Variants of a three-helix binder at a mixed greasy and charged site on a histidine phosphatase

The site considered here poses a mixed chemical problem. Exposed phenylalanine and leucine side chains offer greasy surface that a binder can cover, but arginines and acidic residues lie among them. A binder must therefore bury nonpolar groups without stranding a charge, and place its own charges opposite the right partners.

The target is a histidine phosphatase family protein from the archaeon Halobacteria archaeon AArc-m2/3/4, possibly one domain of it. All structures and binding effects described below are computational predictions; no experimental measurement supports them.

Target sequence: MSTVVVVRHGETAWTRDGRVQGWAPVPLTERGRTQARRTGDYLATAFEIDRLVSSDLLRCFETASLVGERLDPAVRFRTDPAWRERDFGLYQGLADRTIDEVLRPRLESDASGPNPAPESGPGPLIENARGESWVDVHRRVLEAWASLVDSLEGETVAIVTHTGPITNLLAEIEGLDPADPAAVPCDVGSVHVVDVDTDAGPRVVRQNVLEHLRR

Starting binder sequence: MKELTFKEGFIDYMKKKATPEQYERMAPIISKIDSSEDLFFIIDQFFKYRMDPEEFIEFIRKKYGQ

The two are predicted to dock like this:
């Protein structure tokens, strides 16, 4: 039996303000740093973490460093761009409520292309105008997941990542619709727990854990 | 994928943020830090003060020297 603990990064100014982040290098707020510290304390108490994997985007690496500080110094660490949020291209920085249909994870066969140009023009901090489709995200996240699972030998791994990867992964494991927020809730600073049995495969045992963030 | 210590992982992360010349200056200094407490202190300072790579190199040079 192995365990994978999946963590959504702490608050940024754009999560607070409801803006699409994608690959934009938005740092944590001070509240986000506090959330990351509390998450680290929770993980150190509740689990024996052997490996820490993080998206290489700024908000995740900052979260992972605050988490890692609270773990055993022997914990092995790496970043992996496969755990990045969706590259939203020209939508980055726009208010998320105005582009809800683009934000919904859709794995339909014809969703392989990049985002269309937004009607209101590009948001700030655009690195790549083309972006990714949800099929692109699903493919890279599930490939990274499969590789991780193949490497597990009774270990506990923590992954620091984003809403997109979390909801797509958990929905795949449980056979749910990733576009349904009631089925796959994923709040800032949340912790999700997946047990991986060699014979039975992965199973989500806890989802959207937030108790560690109360104070 | 290669298994890393947290120190090695941070060095790899900085390789992506810095120019090759900056990386060559910072990596040996970080590699010599043996204390987990000292490692996480410099990482915290890097993020807390929003340091660019050059500021970070100067900070760790002053604290840990050549």
């Amino acid at each position: 039996m192995s365990t994978v603990v999946v963590v959504r990064h702490g608050e940024t100014a754009w999560t607070r303000d409801g803006r699409v982040q994608g690959w934009a290098p938005v740092p944590l707020t001070e509240r986000g740093r506090t959330q990351a510290r509390r998450t680290g304390d929770y993980l150190a108490t509740a689990f024996e973490i052997d490996r820490l994997v993080s998206s290489d985007l700024l908000r995740c690496f900052e979260t992972a460093s605050l988490v890692g500080e609270r773990l055993d110094p022997a914990v092995r660490f790496r970043t992996d761009p496969a755990w990045r949020e969706r590259d939203f291209g020209l939508y980055q920085g726009l208010a998320d409520r105005t582009i809800d249909e683009v934000l919904r994870p859709r794995l339909e066969s014809d969703a392989s292309g990049p985002n269309p140009a937004p009607e209101s023009g590009p948001g700030p901090l655009i690195e790549n105008a083309r972006g990714e489709s949800w099929v692109d995200v699903h493919r890279r996240v599930l490939e990274a997941w499969a590789s991780l699972v193949d490497s597990l030998e009774g270990e506990t791994v923590a992954i620091v990542t984003h809403t997109g990867p979390i909801t797509n992964l958990l929905a795949e494991i449980e056979g749910l619709d990733p576009a349904d927020p009631a089925a796959v809730p994923c709040d800032v600073g949340s912790v999700h727990v997946v047990d991986v049995d060699t014979d039975a495969g992965p199973r989500v045992v806890r989802q959207n854990v937030l108790e560690h963030l109360r104070r | 994928m290669k298994e890393l210590t947290f120190k090695e992982g941070f060095i790899d992360y900085m390789k992506k943020k810095a120019t090759p010349e900056q990386y060559e200056r910072m990596a040996p200094i970080i590699s010599k830090i043996d204390s987990s407490e000292d490692l996480f202190f410099i990482i915290d300072q890097f993020f807390k003060y929003r340091m660019d790579p050059e500021e970070f190199i100067e900070f760790i040079r002053k604290k840990y020297g050549q």

On the target, the greasy part of the site includes L52, L58, F61 and F77. The charged part includes R33, R51, R76 and R78, with D56, E62 and E69 as acids. The 66-residue binder meets it with its N-terminal loop, helix 1, helix 3 and the loop after helix 3. Each variant is compared with the current lead, and its mutations are carried forward only if it is predicted to bind better.

1. The first variant combines K2I, in the N-terminal loop, with K48R, near the end of helix 3. In the starting design, K2 only grazes target R78 and K48 only grazes target R33. The binder with K2I/K48R is predicted to be a far weaker hit than the current lead. No reliable pose emerges, so its new contacts are unknown. Such slight original contacts do not explain so large a loss.

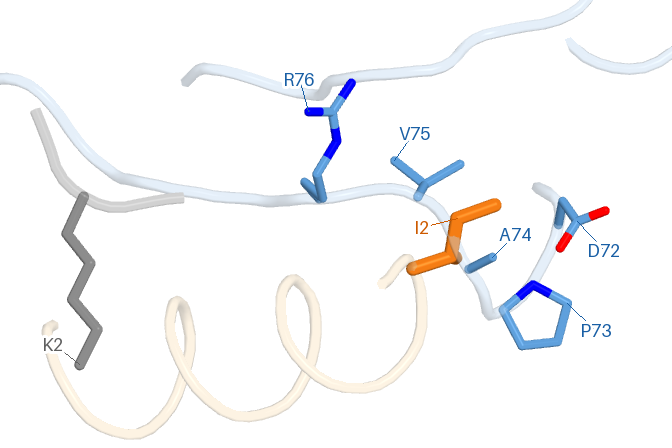
Close-up of K2I laid onto the earlier design's pose, with the old side chain in gray, the new one in orange and target residues, including V75 and R76, in blue. Only one of the repeated predictions is pictured each time, with dashes for its possible hydrogen bonds; the discussion ignores those that don't recur across predictions.

2. The next variant carries T5E, at the end of the N-terminal loop. T5 lightly touches target V75 and F77. The complex formed by the target and the binder bearing T5E is likely looser than with the current lead. The modelled pose is too uncertain to read, but a negative charge probably suits these nonpolar neighbours poorly.

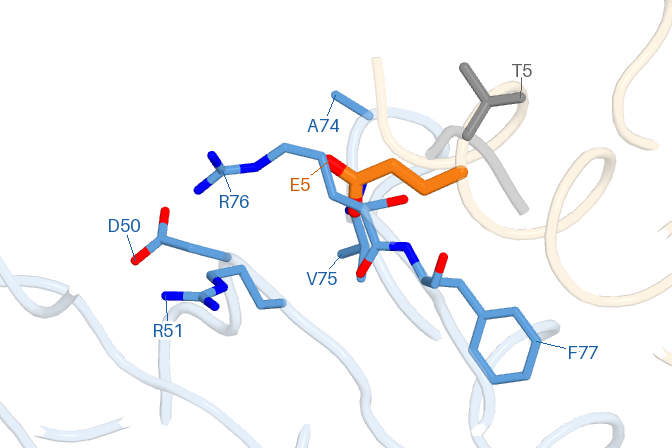
Close-up of T5E laid onto the earlier design's pose, near target residues V75, R76 and F77.

3. R50D changes the loop after helix 3. R50 lies against target P27, and its side chain hydrogen-bonds to the backbone of L28. In the event of R50D, affinity for the target will probably decrease. No dependable contacts can be assigned to D50. Aspartate is shorter and reverses the charge, so it may be unable to replace what arginine does here.

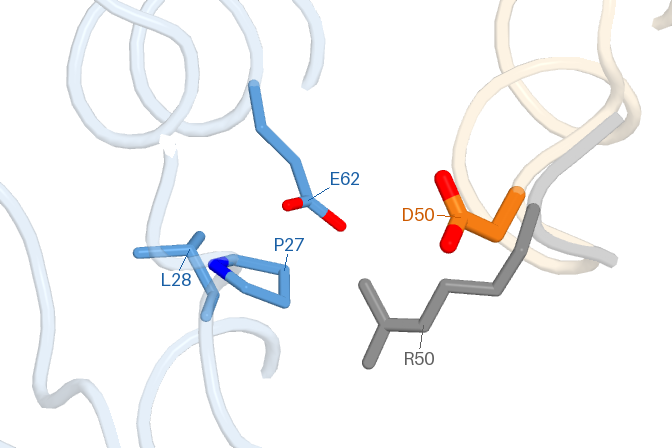
Close-up of R50D laid onto the earlier design's pose, near target residues P27, L28 and E62.

4. L4M and F47R are made together. L4, in the N-terminal loop, pairs backbone to backbone with target F77; F47, in helix 3, covers target L58, F61 and E62. As far as binding the target goes, L4M/F47R is predicted to be strongly detrimental. The interface cannot be modelled with confidence. Charged arginine is probably a poor substitute for phenylalanine beside L58 and F61, though the pair does not separate the two effects.

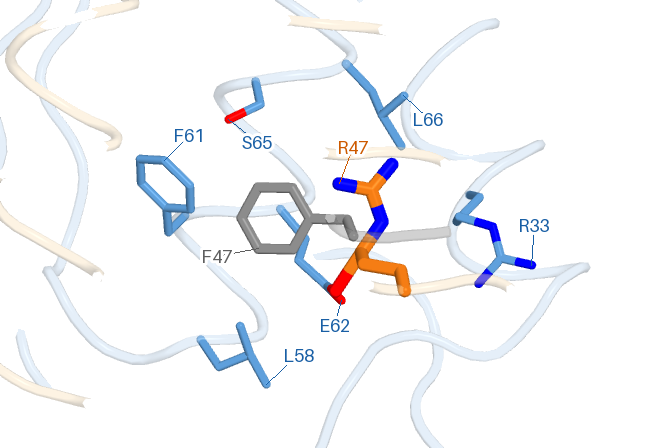
Close-up of F47R near target residues L58, F61 and E62.

5. M1Q and F6Y alter the N-terminal loop and the start of helix 1. M1 rests on target R78, while F6 fills a space among target L52, S65, G68 and F77. The binder with M1Q/F6Y is predicted to be a weaker hit than the current lead. Its pose is unreliable. Both changes add polarity to side chains that make nonpolar contacts, which may contribute, but neither can be blamed alone.

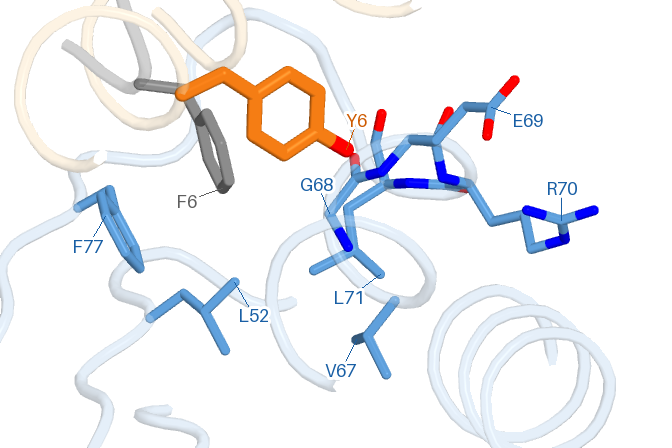
Close-up of F6Y laid onto the earlier design's pose, near target residues L52, G68 and F77.

6. F6L and F47W change two phenylalanines. As before, F6 contacts target L52, S65, G68 and F77, and F47 contacts L58, F61 and E62. The complex formed by the target and the binder bearing F6L/F47W is likely much looser than with the current lead. No contacts can be read with confidence. Both new residues are largely nonpolar, so a change in size may matter more than polarity, at one position or both.

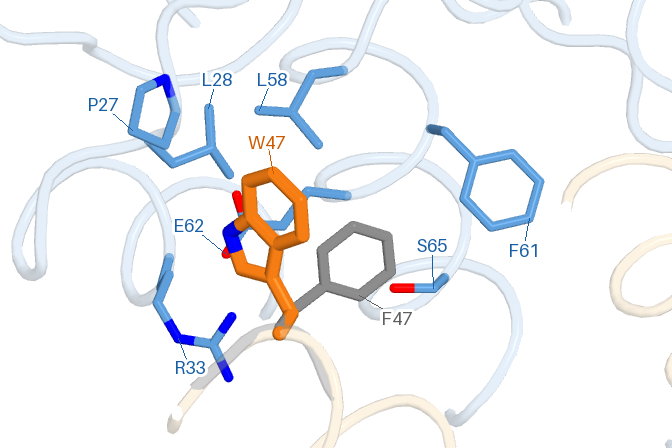
Close-up of F47W laid onto the earlier design's pose, near target residues L58, F61 and E62.

7. F10L and Y13Q sit together on helix 1, where both original aromatic rings pack against target F61. In the event of F10L/Y13Q, affinity for the target will probably decrease. The prediction gives no trustworthy arrangement for L10 or Q13. The double change removes both aromatic partners of F61, a plausible cause that leaves their separate shares unknown.

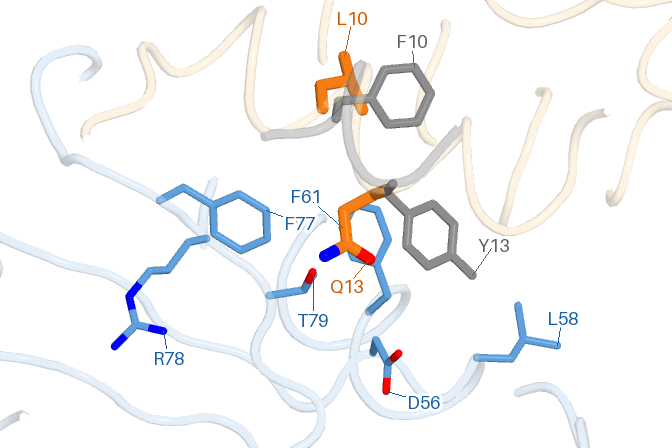
Close-up of F10L and Y13Q laid onto the earlier design's pose, near target residues D56, F61 and F77.

8. G9Q and K17N also fall on helix 1. G9 brushes target F77, whereas K17 has no steady target contact in the current lead. As far as binding the target goes, G9Q/K17N is predicted to be severely detrimental. The pose is not dependable. Glutamine is much bulkier than glycine and may crowd the site, but the effect of K17N is not isolated.

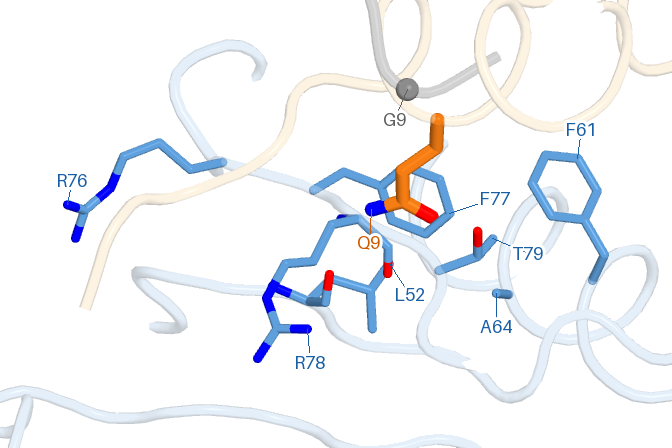
Close-up of G9Q laid onto the earlier design's pose, near target residues L52, F61 and F77.

9. S36A and F40Y lie on helix 3. S36 makes no lasting contact with the target; F40 packs against target G68 and E69. The binder with S36A/F40Y is predicted to be a far weaker hit than the current lead. Its contacts remain unresolved. Tyrosine keeps the aromatic ring but adds a polar hydroxyl, which may fit less well, though S36A could also contribute.

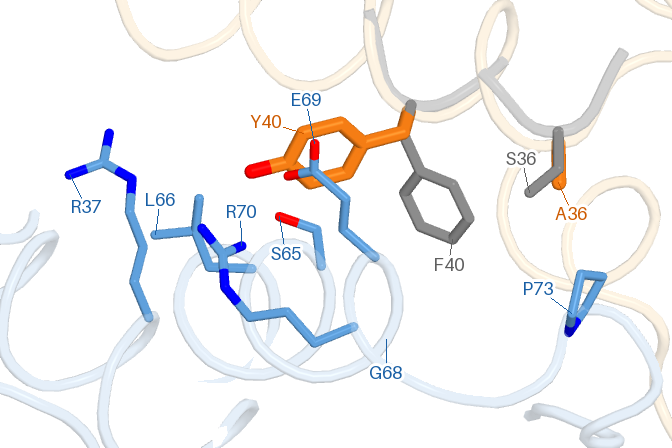
Close-up of F40Y and S36A laid onto the earlier design's pose, near target residues S65, G68 and E69.

10. F10M, on helix 1, is paired with D44W, on helix 3. F10 packs on target F61, and D44 forms a salt bridge with target R33. The complex formed by the target and the binder bearing F10M/D44W is likely no different from the current lead, which is therefore kept. The modelled pose shifts: M10 covers F61 and F77, while W44 gives up the salt bridge and packs on P27 and L58. F40 loses G68 and E69. New nonpolar contacts may offset the lost ones.

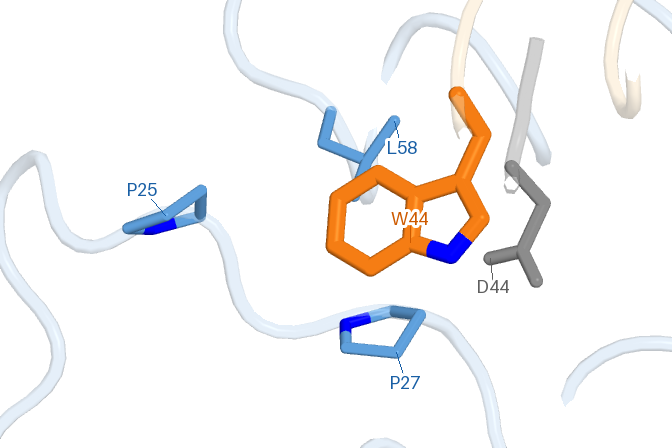
Close-up of D44W, with the old binder laid onto the new pose, near target residues P25, P27 and L58.

11. E3K and F40D combine a loop change with one on helix 3. E3 packs on target R76 and forms a salt bridge with it; F40 covers target G68 and E69. In the event of E3K/F40D, affinity for the target will probably decrease sharply. No firm pose is available. Lysine brings positive charge towards R76, and aspartate brings negative charge towards E69, so repulsion at either place may contribute.

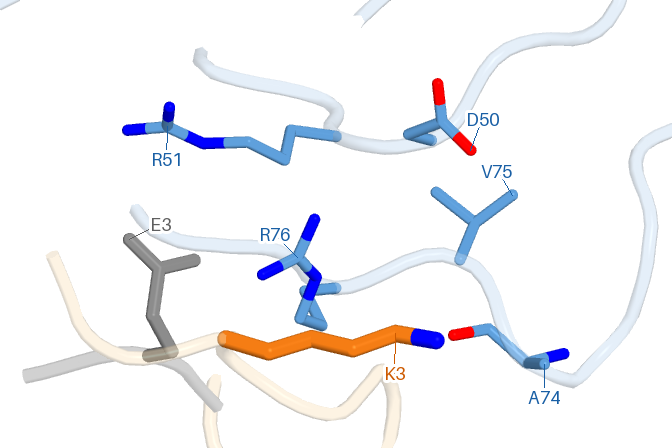
Close-up of E3K laid onto the earlier design's pose, near target residues R51, V75 and R76.

12. T5Y is combined with F47R. T5 lightly touches target V75 and F77, and F47 packs on target L58, F61 and E62. As far as binding the target goes, T5Y/F47R is predicted to be highly detrimental. The new contacts cannot be established. Placing a charge where F47 meets nonpolar side chains is again a likely problem, but T5Y prevents a clean attribution.

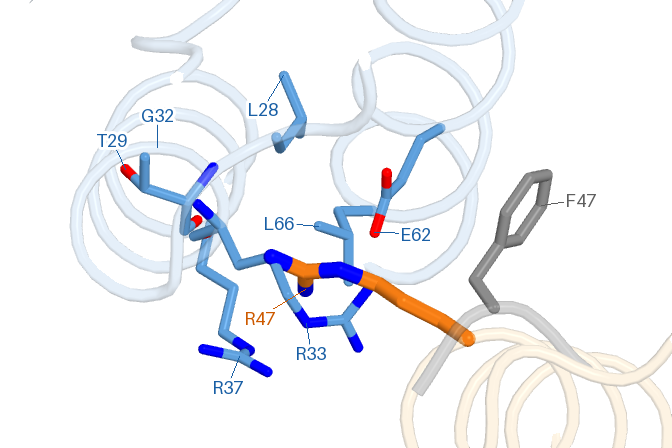
Close-up of F47R laid onto the earlier design's pose, near target residues R33, E62 and L66.

13. R50I returns to the loop after helix 3, where R50 packs on target P27 and its side chain hydrogen-bonds to the backbone of L28. The binder with R50I is predicted to be a stronger hit than the current lead, so I50 is carried forward. I50 now packs on L58. Elsewhere, Y13 and K17 pack on D56, and K17 forms a salt bridge with it. The likely benefit is a nonpolar side chain meeting a nonpolar leucine.

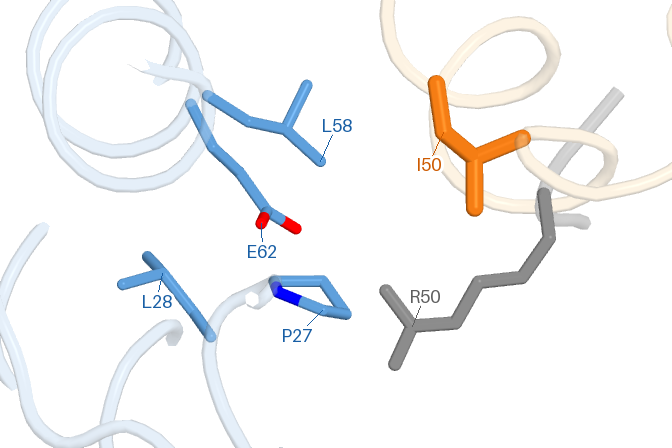
Close-up of R50I near target residues P27, L28 and L58.

14. F6M, on helix 1, comes with M26A, on helix 2. F6 contacts target L52, S65, G68 and F77; M26 has no steady target contact. The complex formed by the target and the binder bearing F6M/M26A is likely tighter than with the current lead, and both mutations are retained. M6 packs on G68, V75 and F77, while A26 still makes no steady contact. Flexible, nonpolar methionine may suit this surface, although M26A could also help indirectly.

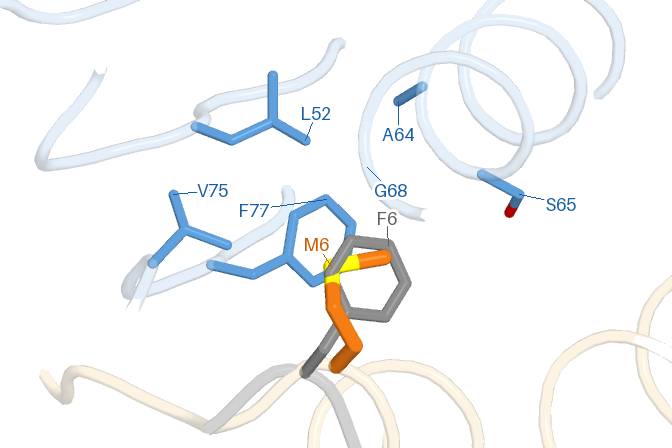
Close-up of F6M near target residues L52, G68, V75 and F77.

15. A18M is in the loop after helix 1, where A18 has no steady target contact. In the event of A18M, affinity for the target will probably decrease, and the lead does not change. M18 does not reach the target either. E3 gains a salt bridge with R76, but M6 loses G68 and V75, and K17 no longer packs on D56. These losses fit the outcome, yet the contacts do not show how residue 18 causes them.

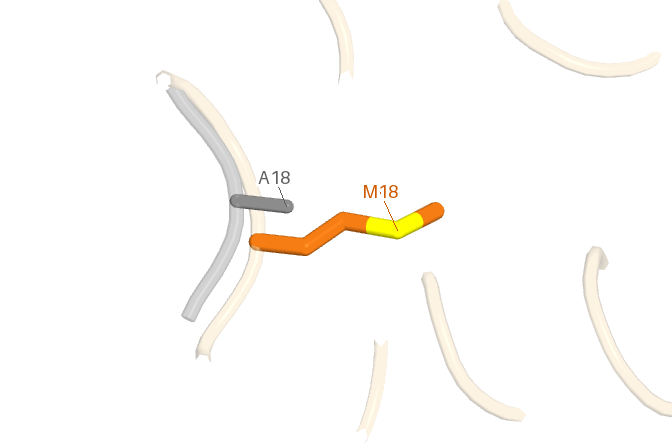
Close-up of A18M, where no target residue is close enough to be drawn.

16. Y13Q is now tested alone on helix 1, where Y13 packs on target F61. As far as binding the target goes, Y13Q is predicted to be neutral, and Y13 stays. In a shifted pose, the Q13 side chain hydrogen-bonds to the backbone of D56 and packs on L58 and F61. L4 gains backbone pairing with T79, but E3 loses its salt bridge with R51 and comes close to D80, a like charge. Gains near Q13 may balance losses in the N-terminal loop.

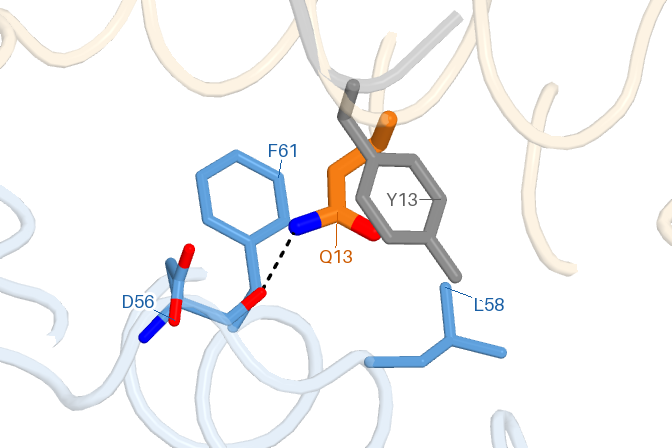
Close-up of Y13Q, with the old binder laid onto the new pose, near target residues D56, L58 and F61.

17. L4G changes the N-terminal loop residue whose backbone pairs with target F77. The binder with L4G is predicted to be a stronger hit than the current lead, and G4 is adopted. The backbone pairing with F77 survives. E3 gains packing on R51 and R78 and a salt bridge with R78, while M6 loses V75. The leucine side chain is evidently not needed for the modelled pairing; its removal may let E3 meet the arginines more fully.

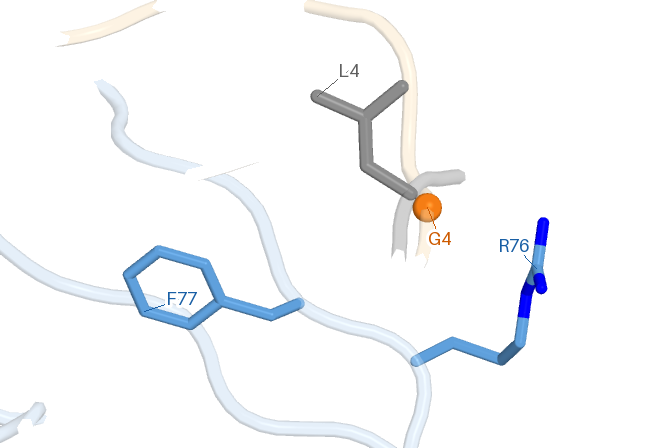
Close-up of L4G near target residues R76 and F77.

The best design overall is this last variant, which carries L4G, F6M, M26A and R50I. It is predicted to bind far better than the starting design.

Final binder sequence: MKEGTMKEGFIDYMKKKATPEQYERAAPIISKIDSSEDLFFIIDQFFKYIMDPEEFIEFIRKKYGQ

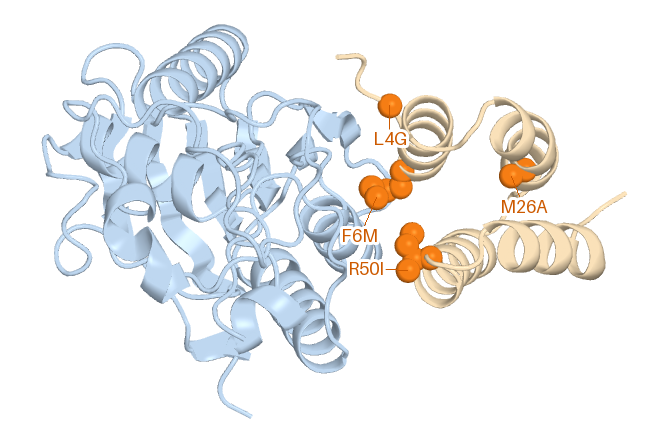
The whole final complex, with the target in pale blue, the binder in pale orange and the side chains that differ from the start as orange spheres.

What this target wants from a binder, as far as the predictions go, is nonpolar cover with well-placed charges around it. The clearest lesson is at position 50, where single mutations favor isoleucine, which meets L58, over arginine, and disfavor aspartate. At position 4, glycine is favored, with its backbone still paired to F77. Position 6 calls for a nonpolar side chain, and methionine looks best, though it arrived with M26A.

Phenylalanine is the safest choice at positions 40 and 47. Every replacement there accompanies a large predicted loss, but always alongside another mutation. Facing F61, position 10 appears to accept phenylalanine or methionine, and position 13 accepts tyrosine or glutamine.

Among the charges, E3 faces R51, R76 and R78, K17 pairs with D56, and D44 pairs with R33. The predictions favor keeping all three, although F10M/D44W suggests that the D44 salt bridge can be traded for nonpolar contact. It is best to avoid glutamate at position 5 and methionine at position 18, both disfavored as single changes. Arginine at position 47 and lysine at position 3 also look unwise, but the evidence for each comes only from combined mutations.